The starting design is an antibody Fv modelled against the thiosulfate sulfurtransferase GlpE of Coxiella burnetii.

Target sequence: MMYKQISHLEAWELVKKRDIVIADVRDQDSYEEEHIANALHLSMAKLQEYSEKADKEKPVLVYCYHGISSQSVAQHLVEQGFKEVYSLIGGFETWKAHHPTSDANKN

Starting design: VH: EVQLVQSGAEVKKPGSSVKVSCKASGGIFSEGGISWVRQAPGQGLEWMGVIMTILGLKNYAQKFQGRVTITADESTSTAYMELSSLRSEDTAVYYCARARGFSFYLAYWGQGTLVTVSS VL: NFMLTQPHSVSESPGKTVTISCTRSSGNSIPLVAQWYQQRPGSAPTTVIYEVDKRASGVPDRFSGSIDSSSNSASLTISGLKTEDEADYYCQSIDTITSGYVFGGGTKLTVL

Modelled complex:
């Protein structure tokens, strides 16, 4: 099974239409500063527990700063049995210019 | 703070192998990929490969494929790089470097290990 | 495999600003996500900039990184140059086809 890379436009449609997990794999400080609306922070320390306990039928959108390291995490989740995994092309840097974030002033 | 301490300098003959160690302290050993980068005298940095055990990731530069083996021992917090079939062109300082989190940028660097291959 | 090209050397006076470029030889559609390392003679490299424009811990805010909108060139900018900034600077990125790290050839910065 492979993950899919999707554009910020495709990701926005997915988020609006589906109940999905949005996983931020950037560092803690970047997540706290601003992240995709309703994203959870998925640190390396949390990855094992998430992989073991999460509902693997639920779609997961993984993102990082620019869409590079999120590909490796997305591939790992597929290998752990997750059925529908996406990596966001352009990462948070692209998303924040177009779509809702944790910064309520931008929504 | 993460510290990376490498094994000492080595002198090797052509055709032999070298194994350099890199011991991490001050952080969680598995919380980032460990890369090996070499630098020949007067030359630039050259990436050799990476290991990131928590993601099951191990990748070698094409140039070294078949000659390099990168391993890690979590119980001792030590990574290793072994380079076989040594040639004079392999004379270089060998660095280990560790990424932070899931990234591939090299946040922490060891002090370097000089390997001299004399014909 | 792609290559990263940097100028061999640059020089500038104390207090001034210098920009070091890093250009990808042939682009994929993926923007060049660059990291920057500083290396003084006889020392290991240290990280200055990661993920295009993030400063590593302890790096002064006079160091900044950017990427060209054409997405094949990254820059390290150092303002308020100090003599201690004299070093070699390397850019690095990931070749997403091979998942391999690629380093630029390095730039020697001289502060005159």
């Amino acid at each position: 099974m492979m993950y899919k890379q999707i554009s910020h436009l495709e990701a926005w449609e997915l988020v609006k239409k589906r109940d999905i997990v949005i996983a931020d794999v950037r560092d803690q400080d970047s997540y706290e500063e601003e992240h995709i609306a309703n994203a959870l922070h998925l640190s390396m320390a949390k990855l094992q527990e998430y992989s073991e306990k999460a509902d693997k039928e639920k779609p997961v959108l993984v993102y990082c700063y620019h869409g590079i390291s999120s590909q490796s995490v997305a591939q790992h989740l597929v290998e752990q049995g997750f059925k529908e995994v996406y990596s966001l092309i352009g990462g948070f840097e692209t998303w924040k210019a177009h779509h809702p974030t944790s910064d309520a002033n931008k929504n | 703070e993460v510290q990376l301490v490498q094994s000492g300098a080595e002198v090797k003959k052509p055709g032999s192998s070298v194994k350099v160690s890199c011991k991490a302290s001050g952080g969680i050993f598995s919380e980032g990929g460990i890369s090996w980068v070499r630098q020949a005298p007067g030359q630039g940095l050259e990436w050799m490969g990476v290991i990131m055990t928590i993601l099951g990731l191990k990748n070698y530069a094409q140039k070294f494929q078949g000659r390099v083996t990168i391993t890690a021992d979590e119980s001792t917090s030590t990574a290793y790089m072994e380079l076989s079939s040594l040639r004079s062109e392999d004379t270089a300082v060998y660095y280990c470097a560790r990424a932070r989190g899931f990234s591939f940028y090299l946040a922490y660097w060891g002090q370097g290990t000089l390997v001299t291959v004399s014909s | 495999n792609f290559m990263l090209t940097q100028p061999h050397s640059v020089s500038e006076s104390p207090g001034k600003t210098v920009t070091i470029s890093c250009t990808r030889s042939s682009g994929n559609s993926i923007p060049l996500v660059a990291q920057w390392y500083q290396q003084r003679p006889g020392s290991a490299p240290t990280t200055v900039i990661y993920e295009v424009d993030k400063r590593a811990s302890g790096v002064p805010d006079r160091f900044s990184g950017s990427i060209d909108s054409s997405s094949n060139s990254a820059s390290l900018t150092i303002s308020g140059l100090k003599t201690e900034d004299e070093a070699d600077y390397y850019c690095q990125s990931i070749d997403t086809i091979t998942s391999g790290y690629v380093f630029g050839g390095g730039t020697k910065l001289t502060v005159l």

Binder residues are marked HC (heavy chain) or LC (light chain), and unmarked residues belong to the target. Numbering runs sequentially along each chain. All structures and binding effects here are computed estimates that experiments would have to confirm.

HC F102 sits among target V25, S43, M44, L47 and V73. HC M52 and HC I54 also meet M44, while HC L55 touches H76 and HC F104 touches S69. The light chain covers a target loop, with LC V33, LC E51, LC V52 and LC K54 gathered around Y65 and H66. LC T96 rests against I68.

Each variant is built from, and compared with, the best design so far, called the reference.

## HC T53Q

HC T53 has no lasting contact with the target, so what does HC T53Q do?

The variant ranks higher and becomes the reference. Glutamine makes no lasting contact either, which leaves the gain unexplained.

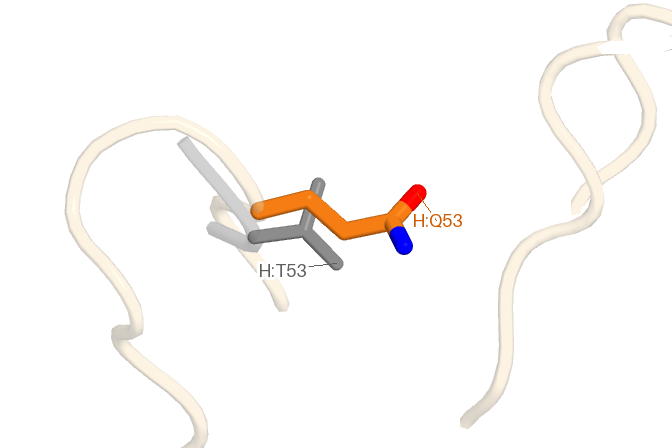
HC T53Q, with the old side chain gray and the new one orange; target residues, blue in other close-ups, are too distant to appear. Dashes in these pictures mark polar contacts in a single prediction; some don't hold up in repeat predictions, and the text doesn't count them.

## LC V52T + LC K54R

LC V52 lies against H66 and LC K54 against Y65. What happens when they become threonine and arginine?

The ranking hardly moves, and the reference stays. Threonine only grazes H66. Arginine keeps the Y65 contact, hydrogen-bonds to S30 and forms salt bridges with E33 and E93, yet the pair brings no net benefit.

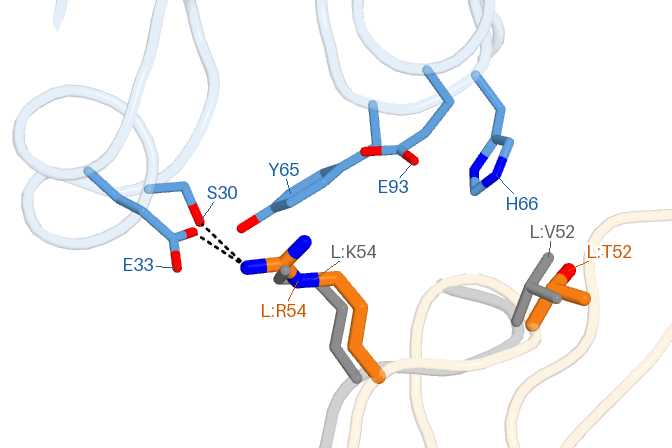
LC V52T + LC K54R with target S30, E33, Y65, H66 and E93.

## LC V52T

How does LC V52T fare alone, in place of the valine touching H66?

It ranks level with the reference and is not kept. Threonine has no stable contact, and LC E51 trades its backbone hydrogen bond with H66 for another hydrogen bond to that residue. The valine's contact appears dispensable.

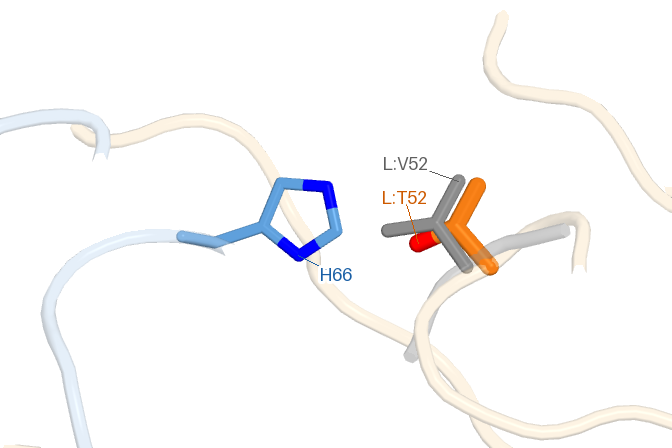
LC V52T beside target H66.

## HC F104P + LC K54R

In the reference, HC F104 touches I68 and S69, and LC K54 touches Y65. What follows from HC F104P + LC K54R?

The rank is essentially unchanged, and neither replacement is retained. Proline loses the aromatic ring's contacts, while arginine reaches S30 and E33 as well as Y65. HC F102 gains a backbone hydrogen bond with S69, so losses and gains may cancel.

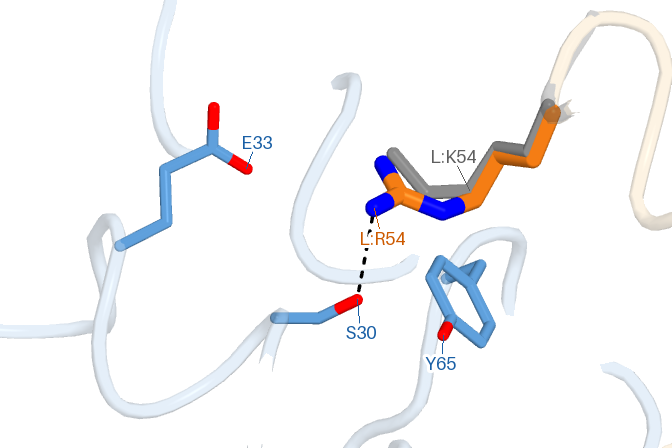
LC K54R with target S30, E33 and Y65.

## LC V52Q

What if the valine against H66 becomes a longer, polar residue, as in LC V52Q?

This variant ranks far lower. Glutamine touches H66 and hydrogen-bonds to it, while LC E51 loses its own contacts there. Since the polar but compact threonine is tolerated, length is the likelier problem.

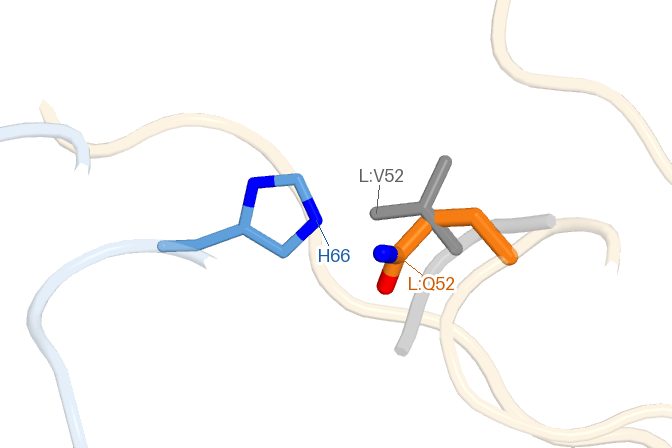
LC V52Q beside target H66.

## LC V52Y

How does an aromatic ring, LC V52Y, compare with the valine next to H66?

It ranks far below the reference. Tyrosine meets H66, but LC V33 no longer does. Both larger replacements cost a neighbour its contact, which suggests little spare room around the histidine.

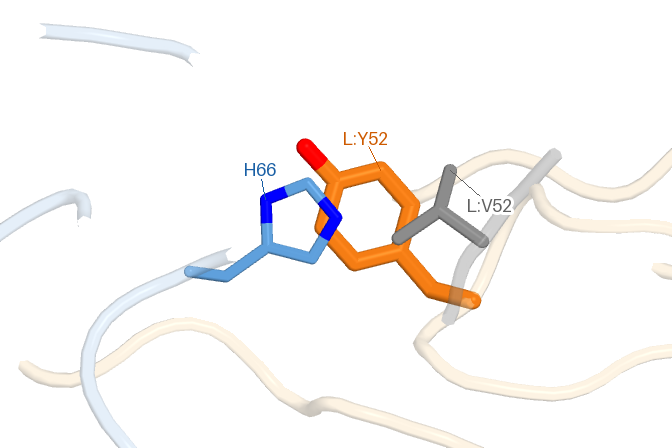
LC V52Y beside target H66.

## LC K54W

LC K54 rests on Y65, so what comes of LC K54W?

The result ranks lower, although tryptophan touches both Y65 and S30. With acidic E33 and E93 nearby, a flexible, positively charged side chain probably suits this spot better than a bulky neutral ring.

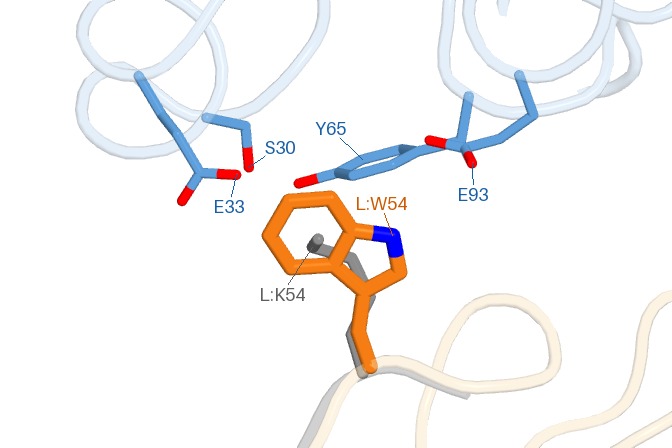
LC K54W with target S30, E33, Y65 and E93.

## HC F104D

What is the effect of HC F104D, which exchanges the ring lying on I68 and S69 for a small acid?

It ranks far lower. Aspartate touches I68 and hydrogen-bonds to S69, but HC M52 loses M44, HC F102 loses L47, and LC E51 loses its backbone hydrogen bond with H66. Partly burying a charge beside hydrophobic I68 is probably costly and may unsettle the wider interface.

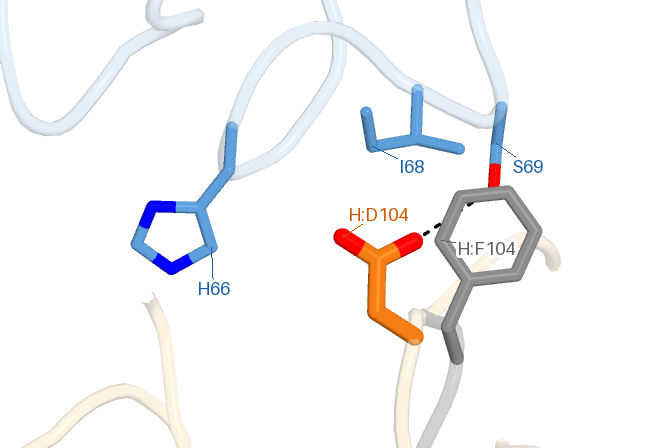
HC F104D with target H66, I68 and S69, the old binder laid onto the new pose.

## LC T98S

LC T98 makes no consistent target contact. Does removing its methyl group with LC T98S matter?

The two designs rank about equally, so threonine stays. Serine likewise does not engage the target, and the methyl group seems unimportant.

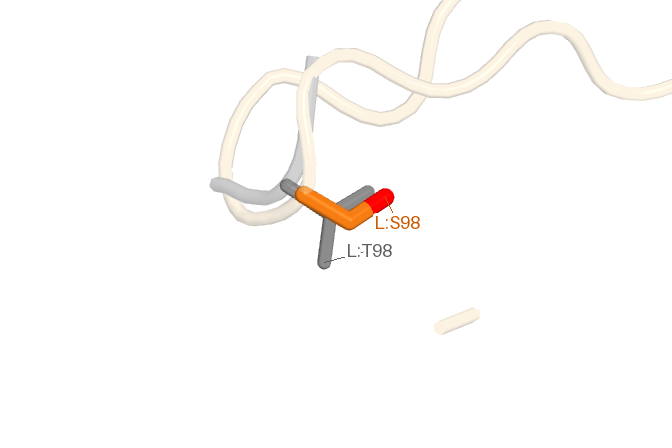
LC T98S, with no target residue near enough to draw.

## LC E51Q

LC E51 lies against Y65 and H66, with a backbone hydrogen bond to the latter. What does neutralizing it through LC E51Q do?

The variant ranks lower. Glutamine keeps only Y65, and LC V52 also parts from H66. The two side chains are similar in size, so glutamate's charge or hydrogen-bonding pattern probably helps hold this loop.

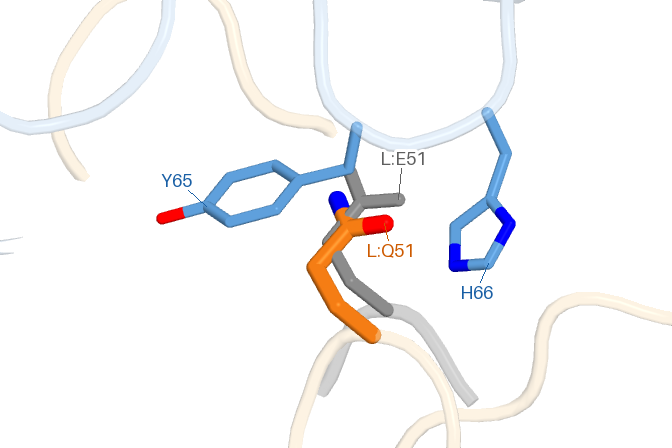
LC E51Q with target Y65 and H66.

## LC V33L

LC V33 also touches H66, so how does the extra carbon of LC V33L fit?

Leucine ranks lower than valine. It still meets H66, but LC E51 and LC V52 both lose their contacts with that residue, again suggesting crowding.

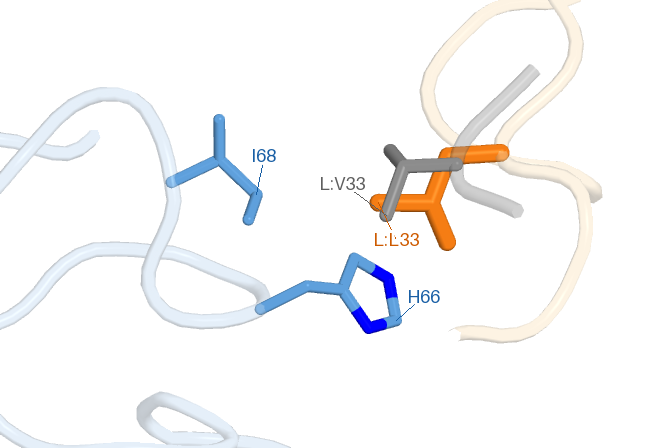
LC V33L with target H66 and I68.

## HC F104W + LC N28S

HC F104 covers I68 and S69, whereas LC N28 has no regular contact. What does HC F104W + LC N28S bring?

There is no clear change in rank, and the reference stands. Tryptophan keeps S69 but not I68, which LC I94 now touches, and the new serine stays off the target. A larger ring appears acceptable, at least in this pairing.

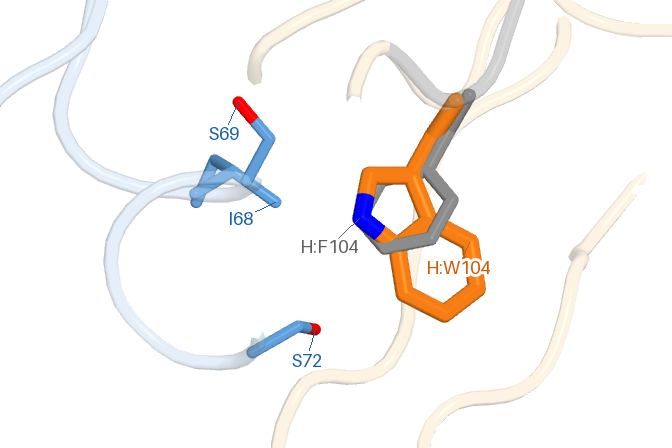
HC F104W with target I68, S69 and S72.

## HC F104Y + LC K54R

What happens when HC F104Y + LC K54R replaces the phenylalanine on I68 and S69 and the lysine on Y65?

The pair ranks higher and becomes the reference. Tyrosine preserves both ring contacts and adds a hydrogen bond to S72. Arginine keeps Y65, hydrogen-bonds to S30 and forms a salt bridge with E33. Earlier pairs containing LC K54R rank level, which hints at a role for tyrosine, but neither replacement is tested alone.

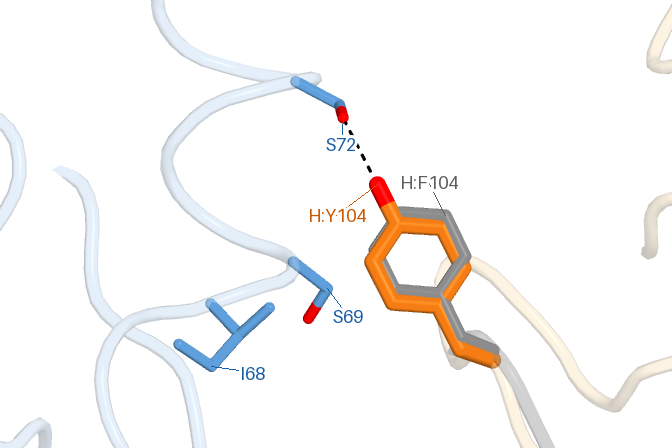
HC F104Y with target I68, S69 and S72.

## LC S99F

LC S99 has no persistent contact with the target. What does the much larger side chain of LC S99F change?

It ranks slightly higher and is carried forward. Phenylalanine reaches Q71, and LC I94 meets I68. Meanwhile LC R54 loses its hydrogen bond to S30 and approaches the similarly charged R26, which may offset part of the added packing.

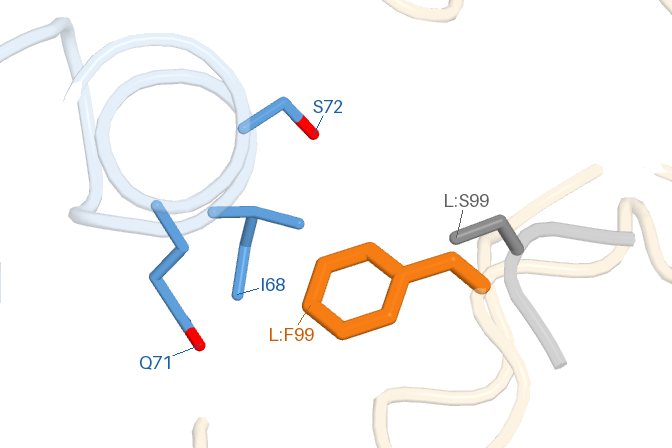
LC S99F with target I68, Q71 and S72.

## LC E51S

LC E51 now touches Y65 and hydrogen-bonds to H66. How does the short, neutral side chain of LC E51S compare?

It ranks lower, even though serine retains Y65 and has a backbone hydrogen bond with H66. Two neutral replacements of different lengths fall short here, pointing to a preference for the carboxylate.

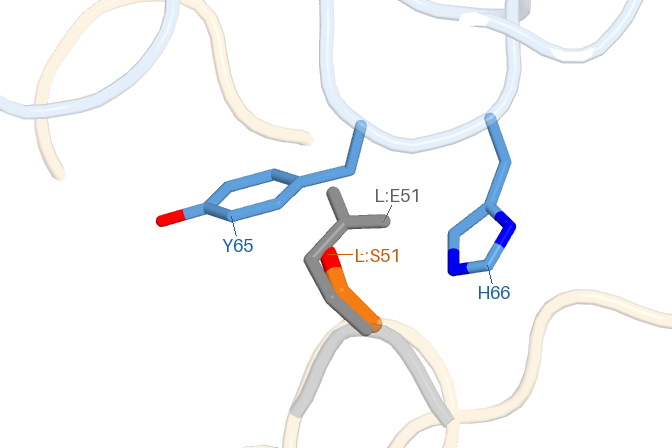
LC E51S with target Y65 and H66.

## HC I28T + HC I54V

HC I28 lacks a stable contact, while HC I54 rests on M44 and L47. What results from HC I28T + HC I54V?

The ranking is much the same, so the reference remains. Threonine makes no lasting contact, and valine keeps only M44. Elsewhere HC Y105 gains a hydrogen bond to D27, while LC I94 and LC F99 lose their contacts, shifts that may balance out.

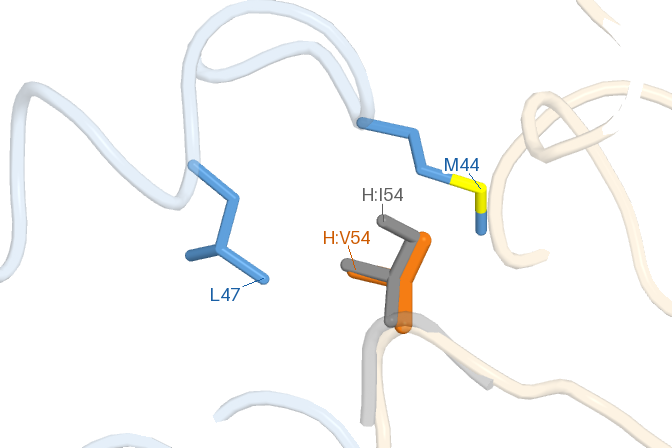
HC I54V with target M44 and L47.

## The best design and what the target favors

The highest-ranking design carries HC T53Q + HC F104Y + LC K54R + LC S99F. It ranks far higher than the start, and its interface is predicted with confidence.

Final design: VH: EVQLVQSGAEVKKPGSSVKVSCKASGGIFSEGGISWVRQAPGQGLEWMGVIMQILGLKNYAQKFQGRVTITADESTSTAYMELSSLRSEDTAVYYCARARGFSYYLAYWGQGTLVTVSS VL: NFMLTQPHSVSESPGKTVTISCTRSSGNSIPLVAQWYQQRPGSAPTTVIYEVDRRASGVPDRFSGSIDSSSNSASLTISGLKTEDEADYYCQSIDTITFGYVFGGGTKLTVL

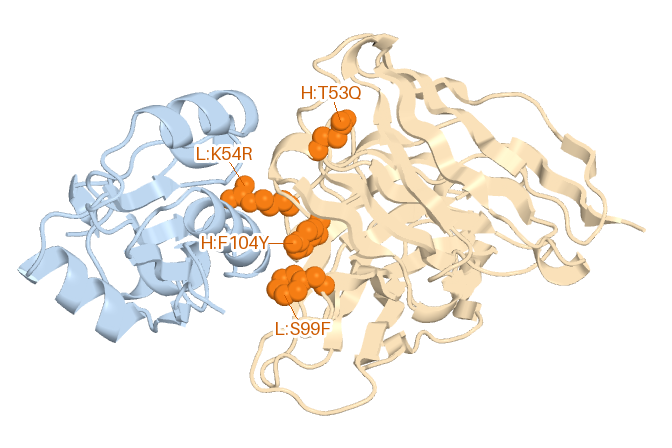
The whole final complex, with the target pale blue, the binder pale orange and side chains that differ from the start as orange spheres.

The predictions favor a binder that covers both the hydrophobic patch around M44 and the loop bearing Y65 and H66. HC F102 occupies the patch alongside HC I54, with HC L55 on H76 and a salt bridge from HC R100 to D27. Of these four, only HC I54 is varied, so the others' roles are inferred from contacts alone.

Around H66, the predictions favor glutamate at LC 51 and compact side chains: valine at LC 33, and valine or threonine at LC 52. Tyrosine at HC 104, spanning I68, S69 and S72, does well together with arginine at LC 54, near Y65 and E33. Phenylalanine at LC 99 adds a little, and glutamine at HC 53 helps for reasons the contacts do not reveal.

Predicted binding suffers with larger side chains at LC 33 or LC 52, neutral ones at LC 51, tryptophan at LC 54 or aspartate at HC 104. An added hydrogen bond is best judged together with what the neighbouring residues lose.